User: Which surface does this antibody Fv cover on its target, a thioredoxin domain-containing protein from a viral metagenome?

Target: MPALPLLTELRDRAHFAEVLQKNPGLFIVKFGAEWCGPCKKIEGLVHEWFEQTNEKVQCAVIDVDEAFDVYAFLKSKKMVNGIPAILCYEKGNINYVPNDVVIGADPEQVGAFFTRCLSKVM

Starting design: VH: EVQLVQSGAEVKKPGESLKISCKGSGYSITDDFIGWVRQMPGKGLEWMGIIRVSNGVTRYSPSFQGQVTISADKSISTAYLQWSSLKASDTAMYYCARVDIREDALIIDIWGQGTMVTVSS VL: DIQMTQSPSTLSASVGDRVTITCRASQSIYTFLAWYQQRPGKAPKLLIYKASTLESGVPSRFSGSGSGTEFTLTISSLQPDDFATYYCQHLYFGKTPFTFGQGTKVEIK

Computed backbone of the complex, before any changes:
């Protein structure tokens, strides 16, 4: 289990902004969908990484079909171009532009992303 | 020359406390992770845990959780491994090591010379 | 925890021999694997990181390969300085602790 409760909902951009304001150190959010095969293939890998986090990391797993306002906004700003996508926001970043991102289901790229991010607070 | 220099060998009795040290020489460990590794006589290497010196955050191997304390004093560039009550089974060589991030991966590139701890009645 | 299993535990070899040591992880560690050399009475020394990248100052006769769960350290032509114990270690930050293999002692024949 991650140290902080996993967020499964980003209702709208106001809620997204609130989460960024309350960021304890890192906010790491994975966007995916139930219809996305590659998303399912890395589901266990991402959960494994989330289990290693401490109280400085807020994790989220978001279905784009249930958070279409936030995901569509990020896509329109070219912050993401597909799923799965995992974004990292550092504490103090209240902008929609993430500090780091990994897109796709390559396990080495996902592992490298988490190593870069988590080393900042852990 | 960049080195990790450990405190000297210790001979102790069961029940005694002990704190051994690992100090950066030729550089400051303040921005580093420091790991601790046990090697029992004639045995292999065992990962004990890691500390991020700048913020004191630790992670222990489950078998060492609650058995030892890993700490650091960044003002003197020193990491510590300590026991509140030694057992004969704590007799081992203890290494500290620098854990660096290189090419998006953790690596262990610098090892201390080791501290032999002997616990006997 | 990820278990790391080395084979063989001991091997006897002569100067000039090609030596192969294997390391198996109980689950994928991708390429997050390191190899170390430990001579008697000395601290371990890094040889290879990220499964196949040679550490600076390590002779080119050492090489590493593999990914996922199976990894190999090769010494192409054994030298007198190479009689030592070798350890693999996973450094996959997604799954702690960072366990070592049990070691492989390379002895003179």
């Amino acid at each position: 289990m991650p140290a902080l409760p996993l967020l499964t909902e980003l209702r709208d951009r106001a809620h997204f902004a609130e989460v960024l304001q309350k960021n304890p150190g890192l906010f790491i959010v994975k966007f995916g969908a139930e219809w996305c095969g590659p998303c399912k293939k890395i589901e266990g890998l991402v959960h494994e990484w989330f289990e290693q986090t401490n109280e400085k990391v807020q994790c989220a797993v978001i279905d784009v079909d249930e958070a279409f306002d936030v995901y569509a906004f990020l896509k329109s700003k070219k912050m993401v171009n597909g799923i799965p996508a995992i974004l990292c926001y550092e504490k103090g970043n209240i902008n929609y532009v993430p500090n780091d991102v990994v897109i796709g289901a390559d396990p080495e790229q996902v592992g490298a992303f988490f190593t870069r991010c988590l080393s900042k607070v852990m | 020359e960049v080195q990790l220099v450990q405190s000297g060998a210790e001979v102790k009795k069961p029940g005694e406390s002990l704190k051994i040290s690992c100090k950066g020489s030729g550089y400051s460990i303040t921005d580093d992770f420091i790991g601790w590794v046990r090697q029992m006589p004639g045995k292999g290497l065992e990962w004990m845990g890691i500390i991020r010196v700048s913020n004191g955050v630790t992670r222990y191997s489950p078998s060492f959780q609650g058995q030892v304390t890993i700490s650091a004093d960044k003002s003197i560039s020193t990491a510590y491994l300590q026991w509140s009550s030694l057992k004969a089974s704590d007799t081992a060589m203890y290494y500290c090591a620098r854990v660096d991030i290189r090419e998006d991966a953790l690596i262990i590139d610098i090892w201390g010379q080791g501290t032999m701890v002997t616990v006997s009645s | 925890d990820i278990q790391m299993t080395q084979s063989p535990s001991t091997l006897s070899a002569s100067v000039g021999d090609r030596v192969t040591i294997t390391c198996r992880a109980s689950q994928s560690i991708y390429t997050f694997l390191a190899w170390y050399q430990q001579r008697p009475g000395k601290a371990p020394k890094l040889l290879i990181y990220k499964a196949s990248t040679l550490e600076s100052g390590v002779p080119s006769r050492f090489s590493g390969s593999g990914s996922g769960t199976e990894f190999t350290l090769t010494i192409s032509s054994l030298q007198p300085d190479d009689f030592a114990t070798y350890y693999c270690q996973h450094l996959y930050f997604g799954k702690t602790p960072f366990t070592f293999g049990q070691g492989t002692k390379v002895e003179i024949k």

Advisor: It covers two mostly helical stretches of the target, L45 to Q52 and P107 to M122. Numbering is sequential along each chain; antibody residues carry VH or VL, and unprefixed residues are the target's. All structures and binding effects here are computed, not measured.

User: VL Y92 hydrogen-bonds to E48 and W49 and rests against W49. How would you categorise VL Y92F?

Advisor: Predicted to be affinity-reducing. No reliable pose emerges. Phenylalanine keeps the ring but lacks the hydroxyl, suggesting that hydrogen bonding matters here.

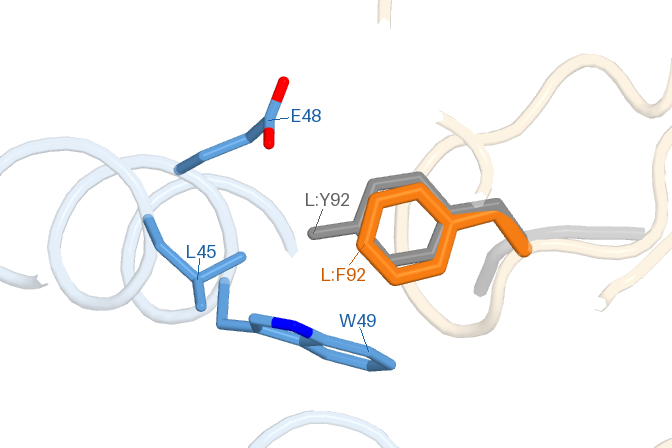
VL Y92F overlaid on the earlier pose near L45, E48 and W49, with the old side chain gray, the new one orange and target residues blue. Dashes in these pictures mark polar contacts in a single prediction; the discussion ignores those that don't recur across predictions.

User: VH D104 lies against A112 and forms a salt bridge with R116, while VL G94 grazes E48, W49 and Q52. What does VH D104Y/VL G94Y do to binding?

Advisor: It weakens predicted binding, leaving the pose uncertain. Either bulky ring might crowd the interface, but their effects cannot be separated.

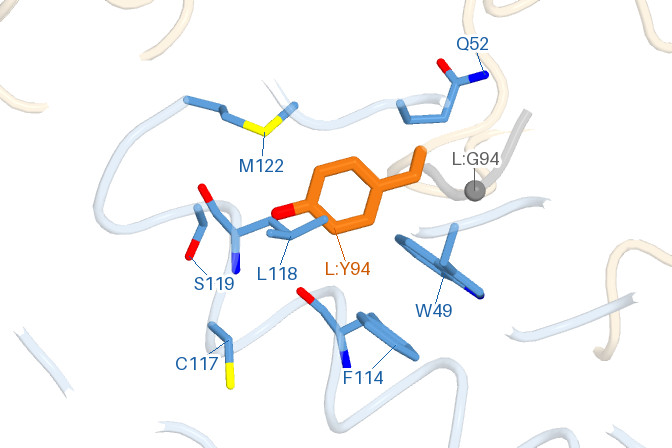
VL G94Y overlaid on the earlier pose, near W49, Q52, L118 and M122.

User: Does VL G94K alone, replacing that lightly contacting glycine, hurt binding?

Advisor: Yes, it is predicted to hurt, again without a dependable pose. This CDR-L3 position may lack room for a long side chain, or need glycine's backbone freedom.

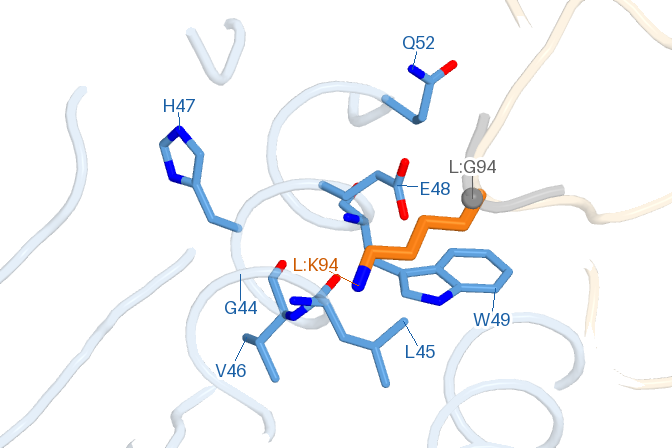
VL G94K overlaid on the earlier pose, near L45, E48, W49 and Q52.

User: VL T31 touches and hydrogen-bonds to E108, and VH D104 has its R116 salt bridge. With VH D104G/VL T31S, which way would binding move?

Advisor: Sharply upward in the predictions, making this the best design so far. VL S31 keeps the E108 bond, while VH G104 only brushes G111, A112, T115 and R116. VH V57 gains contact with M122, and VH R59 stops packing against Q52. Smaller residues may let the loops settle better despite the lost salt bridge, though neither substitution can be credited alone.

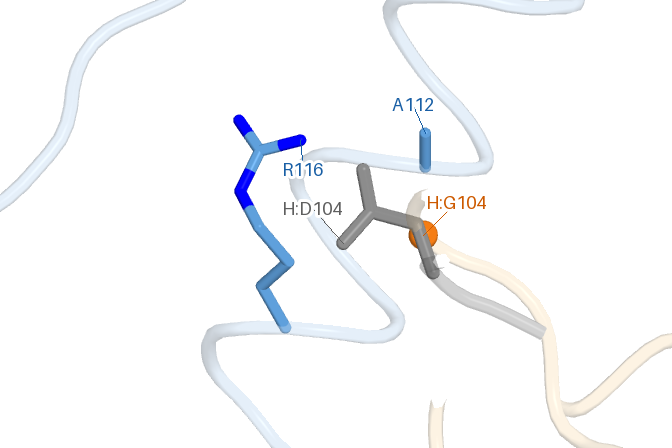
VH D104G beside A112 and R116.

User: VH R52 hydrogen-bonds to the S119 backbone and lies against K120 and M122. Is VH R52K a gain or a loss?

Advisor: A predicted gain, and it is carried forward. Lysine preserves those contacts, and VH I50 now reaches M122. Its slimmer tip may let CDR-H2 fit more closely around the target's C-terminal end.

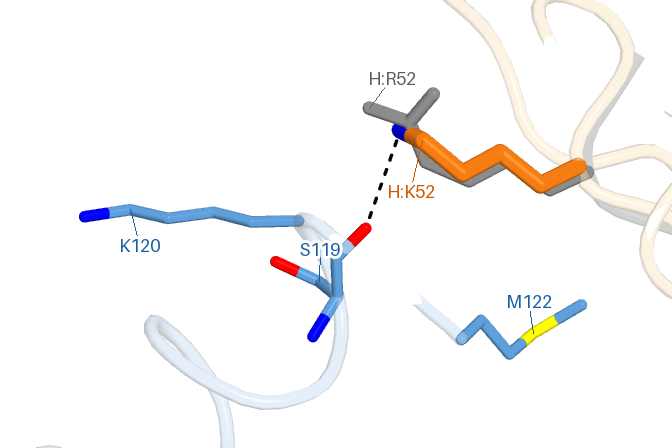
VH R52K with S119, K120 and M122.

User: VH G104 skims the helix around A112, and the VL G94 backbone now hydrogen-bonds to Q52. How would you classify VH G104R/VL G94Y?

Advisor: Strongly affinity-reducing, by prediction, with no trustworthy pose. Arginine could be repelled by R116, and tyrosine could disturb the loop beside Q52; either or both may be responsible.

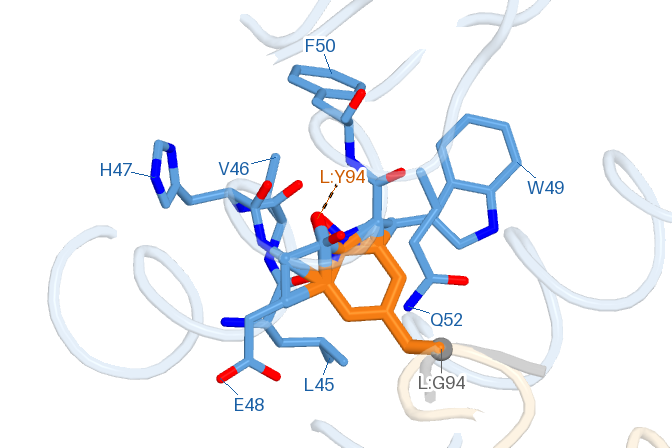
VL G94Y near L45, E48, W49 and Q52.

User: VH A105 makes only slight contact with T115. What is the effect of VH A105Q?

Advisor: Nothing notable; predicted binding holds steady, so alanine stays. Glutamine also just grazes T115, suggesting that its extra length finds no partner.

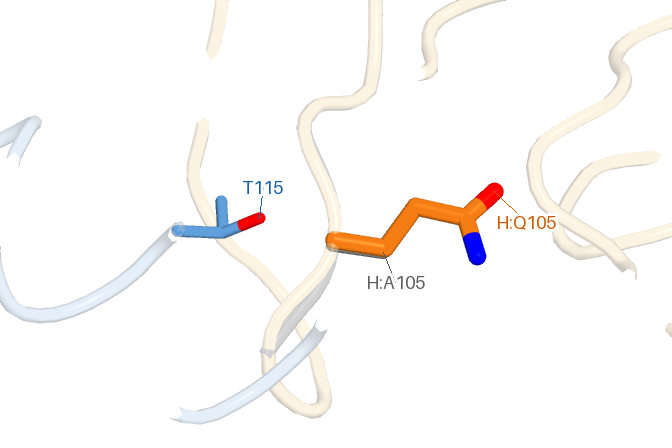
VH A105Q beside T115.

User: VL F32 rests on G111, and VL G94 has its backbone bond to Q52. Does VL F32M/G94K harm binding?

Advisor: Yes, modelled binding weakens. The antibody adopts a different pose, with VL M32 against E48. VL K94 touches A3, Q52 and T53 and bonds to the backbones of M1 and Q52. Since VL G94K is also unfavorable alone in the starting design, lysine is a plausible cause, though methionine may contribute.

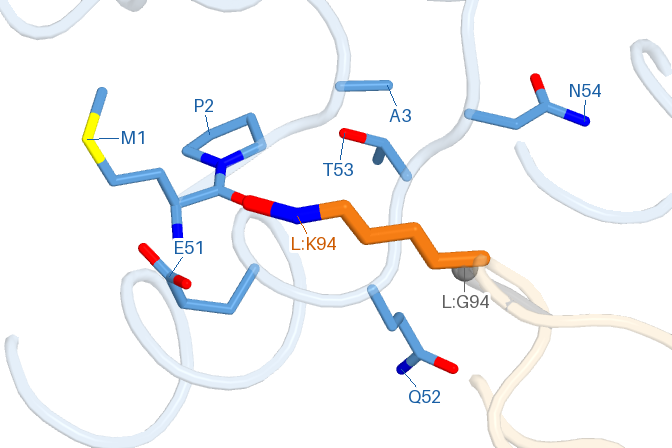
VL G94K near M1, A3, Q52 and T53, with the old binder overlaid on the new pose.

User: VH L106 sits against T115. If the best design so far acquires VH L106W, where does binding go?

Advisor: Steeply downward, the predictions say. Tryptophan reaches both T115 and L118, VH I101 meets T115, and VH K52 and VH N55 bond to the M122 backbone. However, VL Y92 loses its bond to W49, and VH R59 loses a Q52 bond and its M122 packing. The large ring seems to win local contact by displacing more valuable interactions.

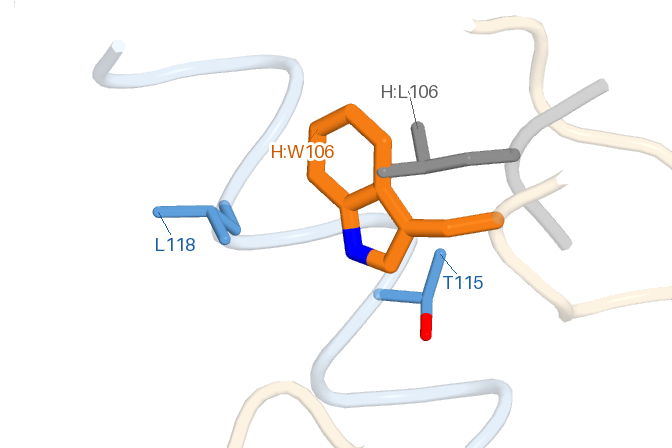
VH L106W with T115 and L118.

User: VL K95 is only just in reach of E48 and Q52. Would you call VL K95R a gain or a loss?

Advisor: Seemingly neither in the model, and it is not kept. Arginine packs against E48 and forms a salt bridge, but the bonds from VL Q27 to E48 and VL T96 to Q52 disappear. The changes may cancel out.

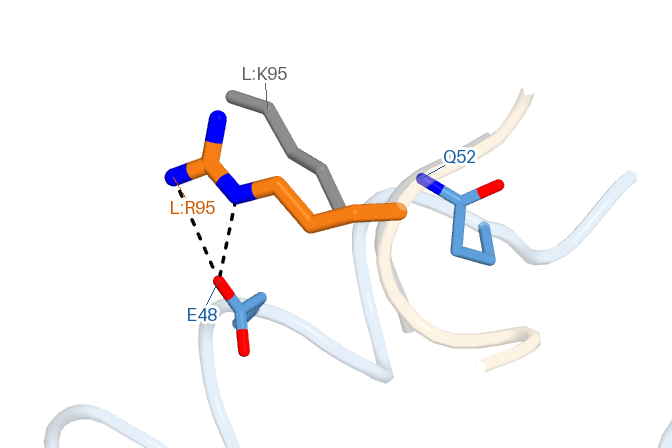
VL K95R with E48 and Q52.

User: VL Y30 lies across L45 and P107. Which category fits VL Y30V?

Advisor: Affinity-reducing, as computed. The pose shifts, and valine meets E51 instead. Tyrosine's broad ring probably bridges the two nonpolar target residues in a way valine cannot.

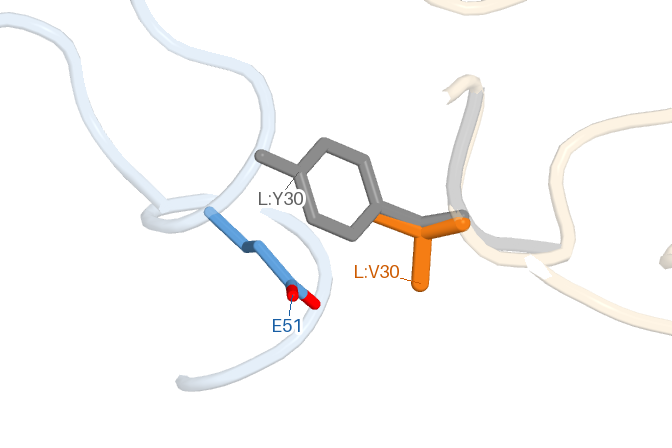
VL Y30V near E51, with the old binder overlaid on the new pose.

User: VL T96 hydrogen-bonds to Q52. What does VL T96L do to binding?

Advisor: Little, by prediction, so threonine remains. Leucine hardly contacts Q52, and VL Q27 loses its E48 bond. Both hydrogen bonds appear dispensable.

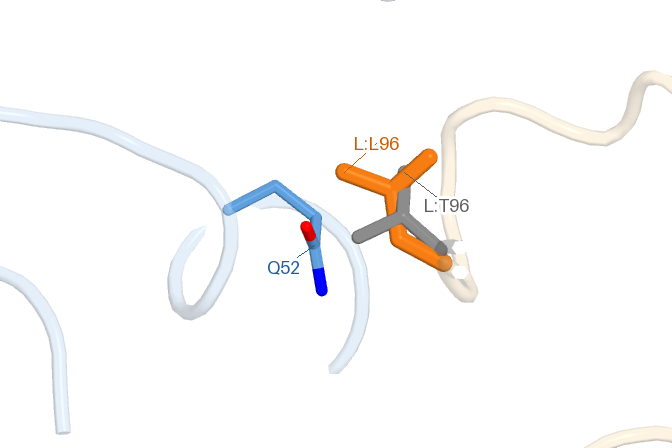
VL T96L beside Q52.

User: Does VL Y30R, replacing the ring on L45 and P107, hurt binding?

Advisor: Yes, predicted binding falls greatly. Arginine also ends up against E51 in an altered pose. Length and charge seem no substitute for a ring on that nonpolar patch.

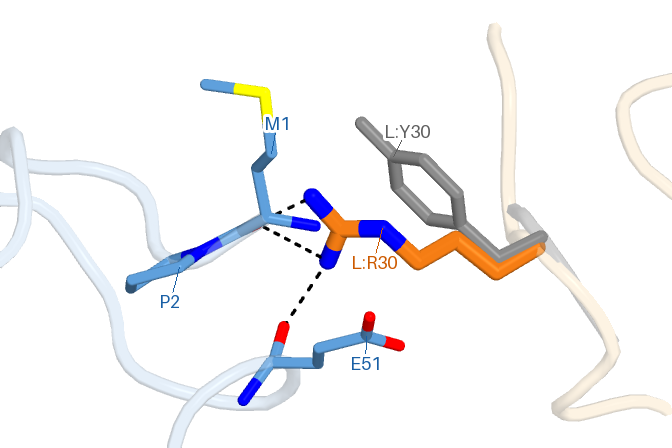
VL Y30R near M1, P2 and E51, with the old binder overlaid on the new pose.

User: VH F33 contacts S119 and M122, and VL F32 covers G111. Which way would VH F33K/VL F32L move binding?

Advisor: Probably nowhere; the prediction stays flat, and the pair is not adopted. VH K33 touches S119 and bonds to its backbone but misses M122, while VL L32 has no stable contact. VH K52 and VH N55 engage V121, and VL Y30 reaches E108. Against that, VH I50 leaves M122, VH R59 loses its Q52 backbone bond, and VL Q27 its E48 bond. Gains may offset losses, with each substitution's share unknown.

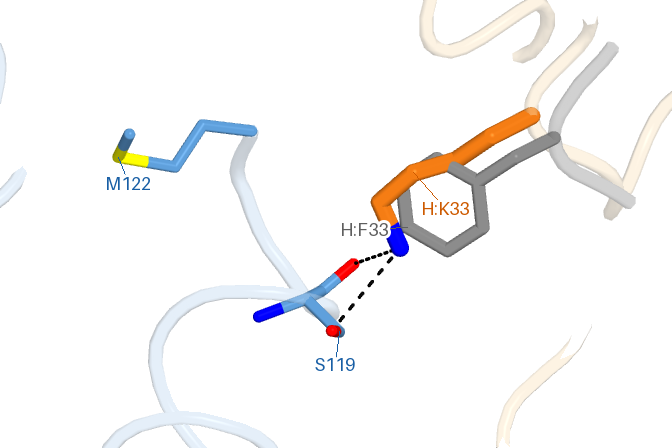
VH F33K with S119 and M122.

User: And is VH F33M, replacing that same ring against S119 and M122, a gain or a loss?

Advisor: A predicted gain, and it is kept. Methionine holds both contacts, while VL F93 loses touch with M122. A flexible nonpolar chain may fit better here, but the contacts alone do not explain the improvement.

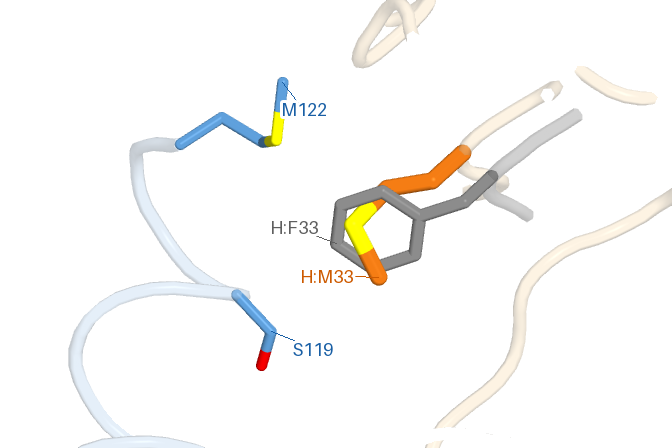
VH F33M with S119 and M122.

User: Which design is best overall?

Advisor: The one carrying VH F33M/R52K/D104G and VL T31S. It has a confidently modelled interface and is predicted to bind far better than the start.

Final design: VH: EVQLVQSGAEVKKPGESLKISCKGSGYSITDDMIGWVRQMPGKGLEWMGIIKVSNGVTRYSPSFQGQVTISADKSISTAYLQWSSLKASDTAMYYCARVDIREGALIIDIWGQGTMVTVSS VL: DIQMTQSPSTLSASVGDRVTITCRASQSIYSFLAWYQQRPGKAPKLLIYKASTLESGVPSRFSGSGSGTEFTLTISSLQPDDFATYYCQHLYFGKTPFTFGQGTKVEIK

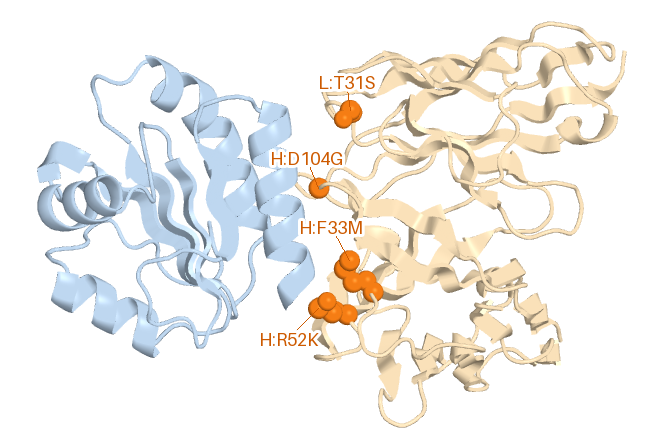
The final complex, with the target pale blue, the binder pale orange and side chains that differ from the start as orange spheres.

User: What does this target want from a binder?

Advisor: The predictions favor tyrosine at VL 30 across L45 and P107, tyrosine at VL 92 bonding to E48 and W49, and glycine at VL 94 beside Q52. Around S119 and M122, they favor flexible side chains: methionine at VH 33 and lysine at VH 52. VH I50, VH V57 and VH R59 also surround M122, and VL F93 covers W49, T115 and L118, though none of these is varied. Glycine at VH 104 and serine at VL 31, facing E108, are favored as a pair.

They argue against large residues at VL 94, tryptophan in place of leucine at VH 106, and losing the VL Y30 ring or VL Y92 hydroxyl. An extra salt bridge or a larger contact patch brings no predicted benefit here when existing interactions are lost in exchange.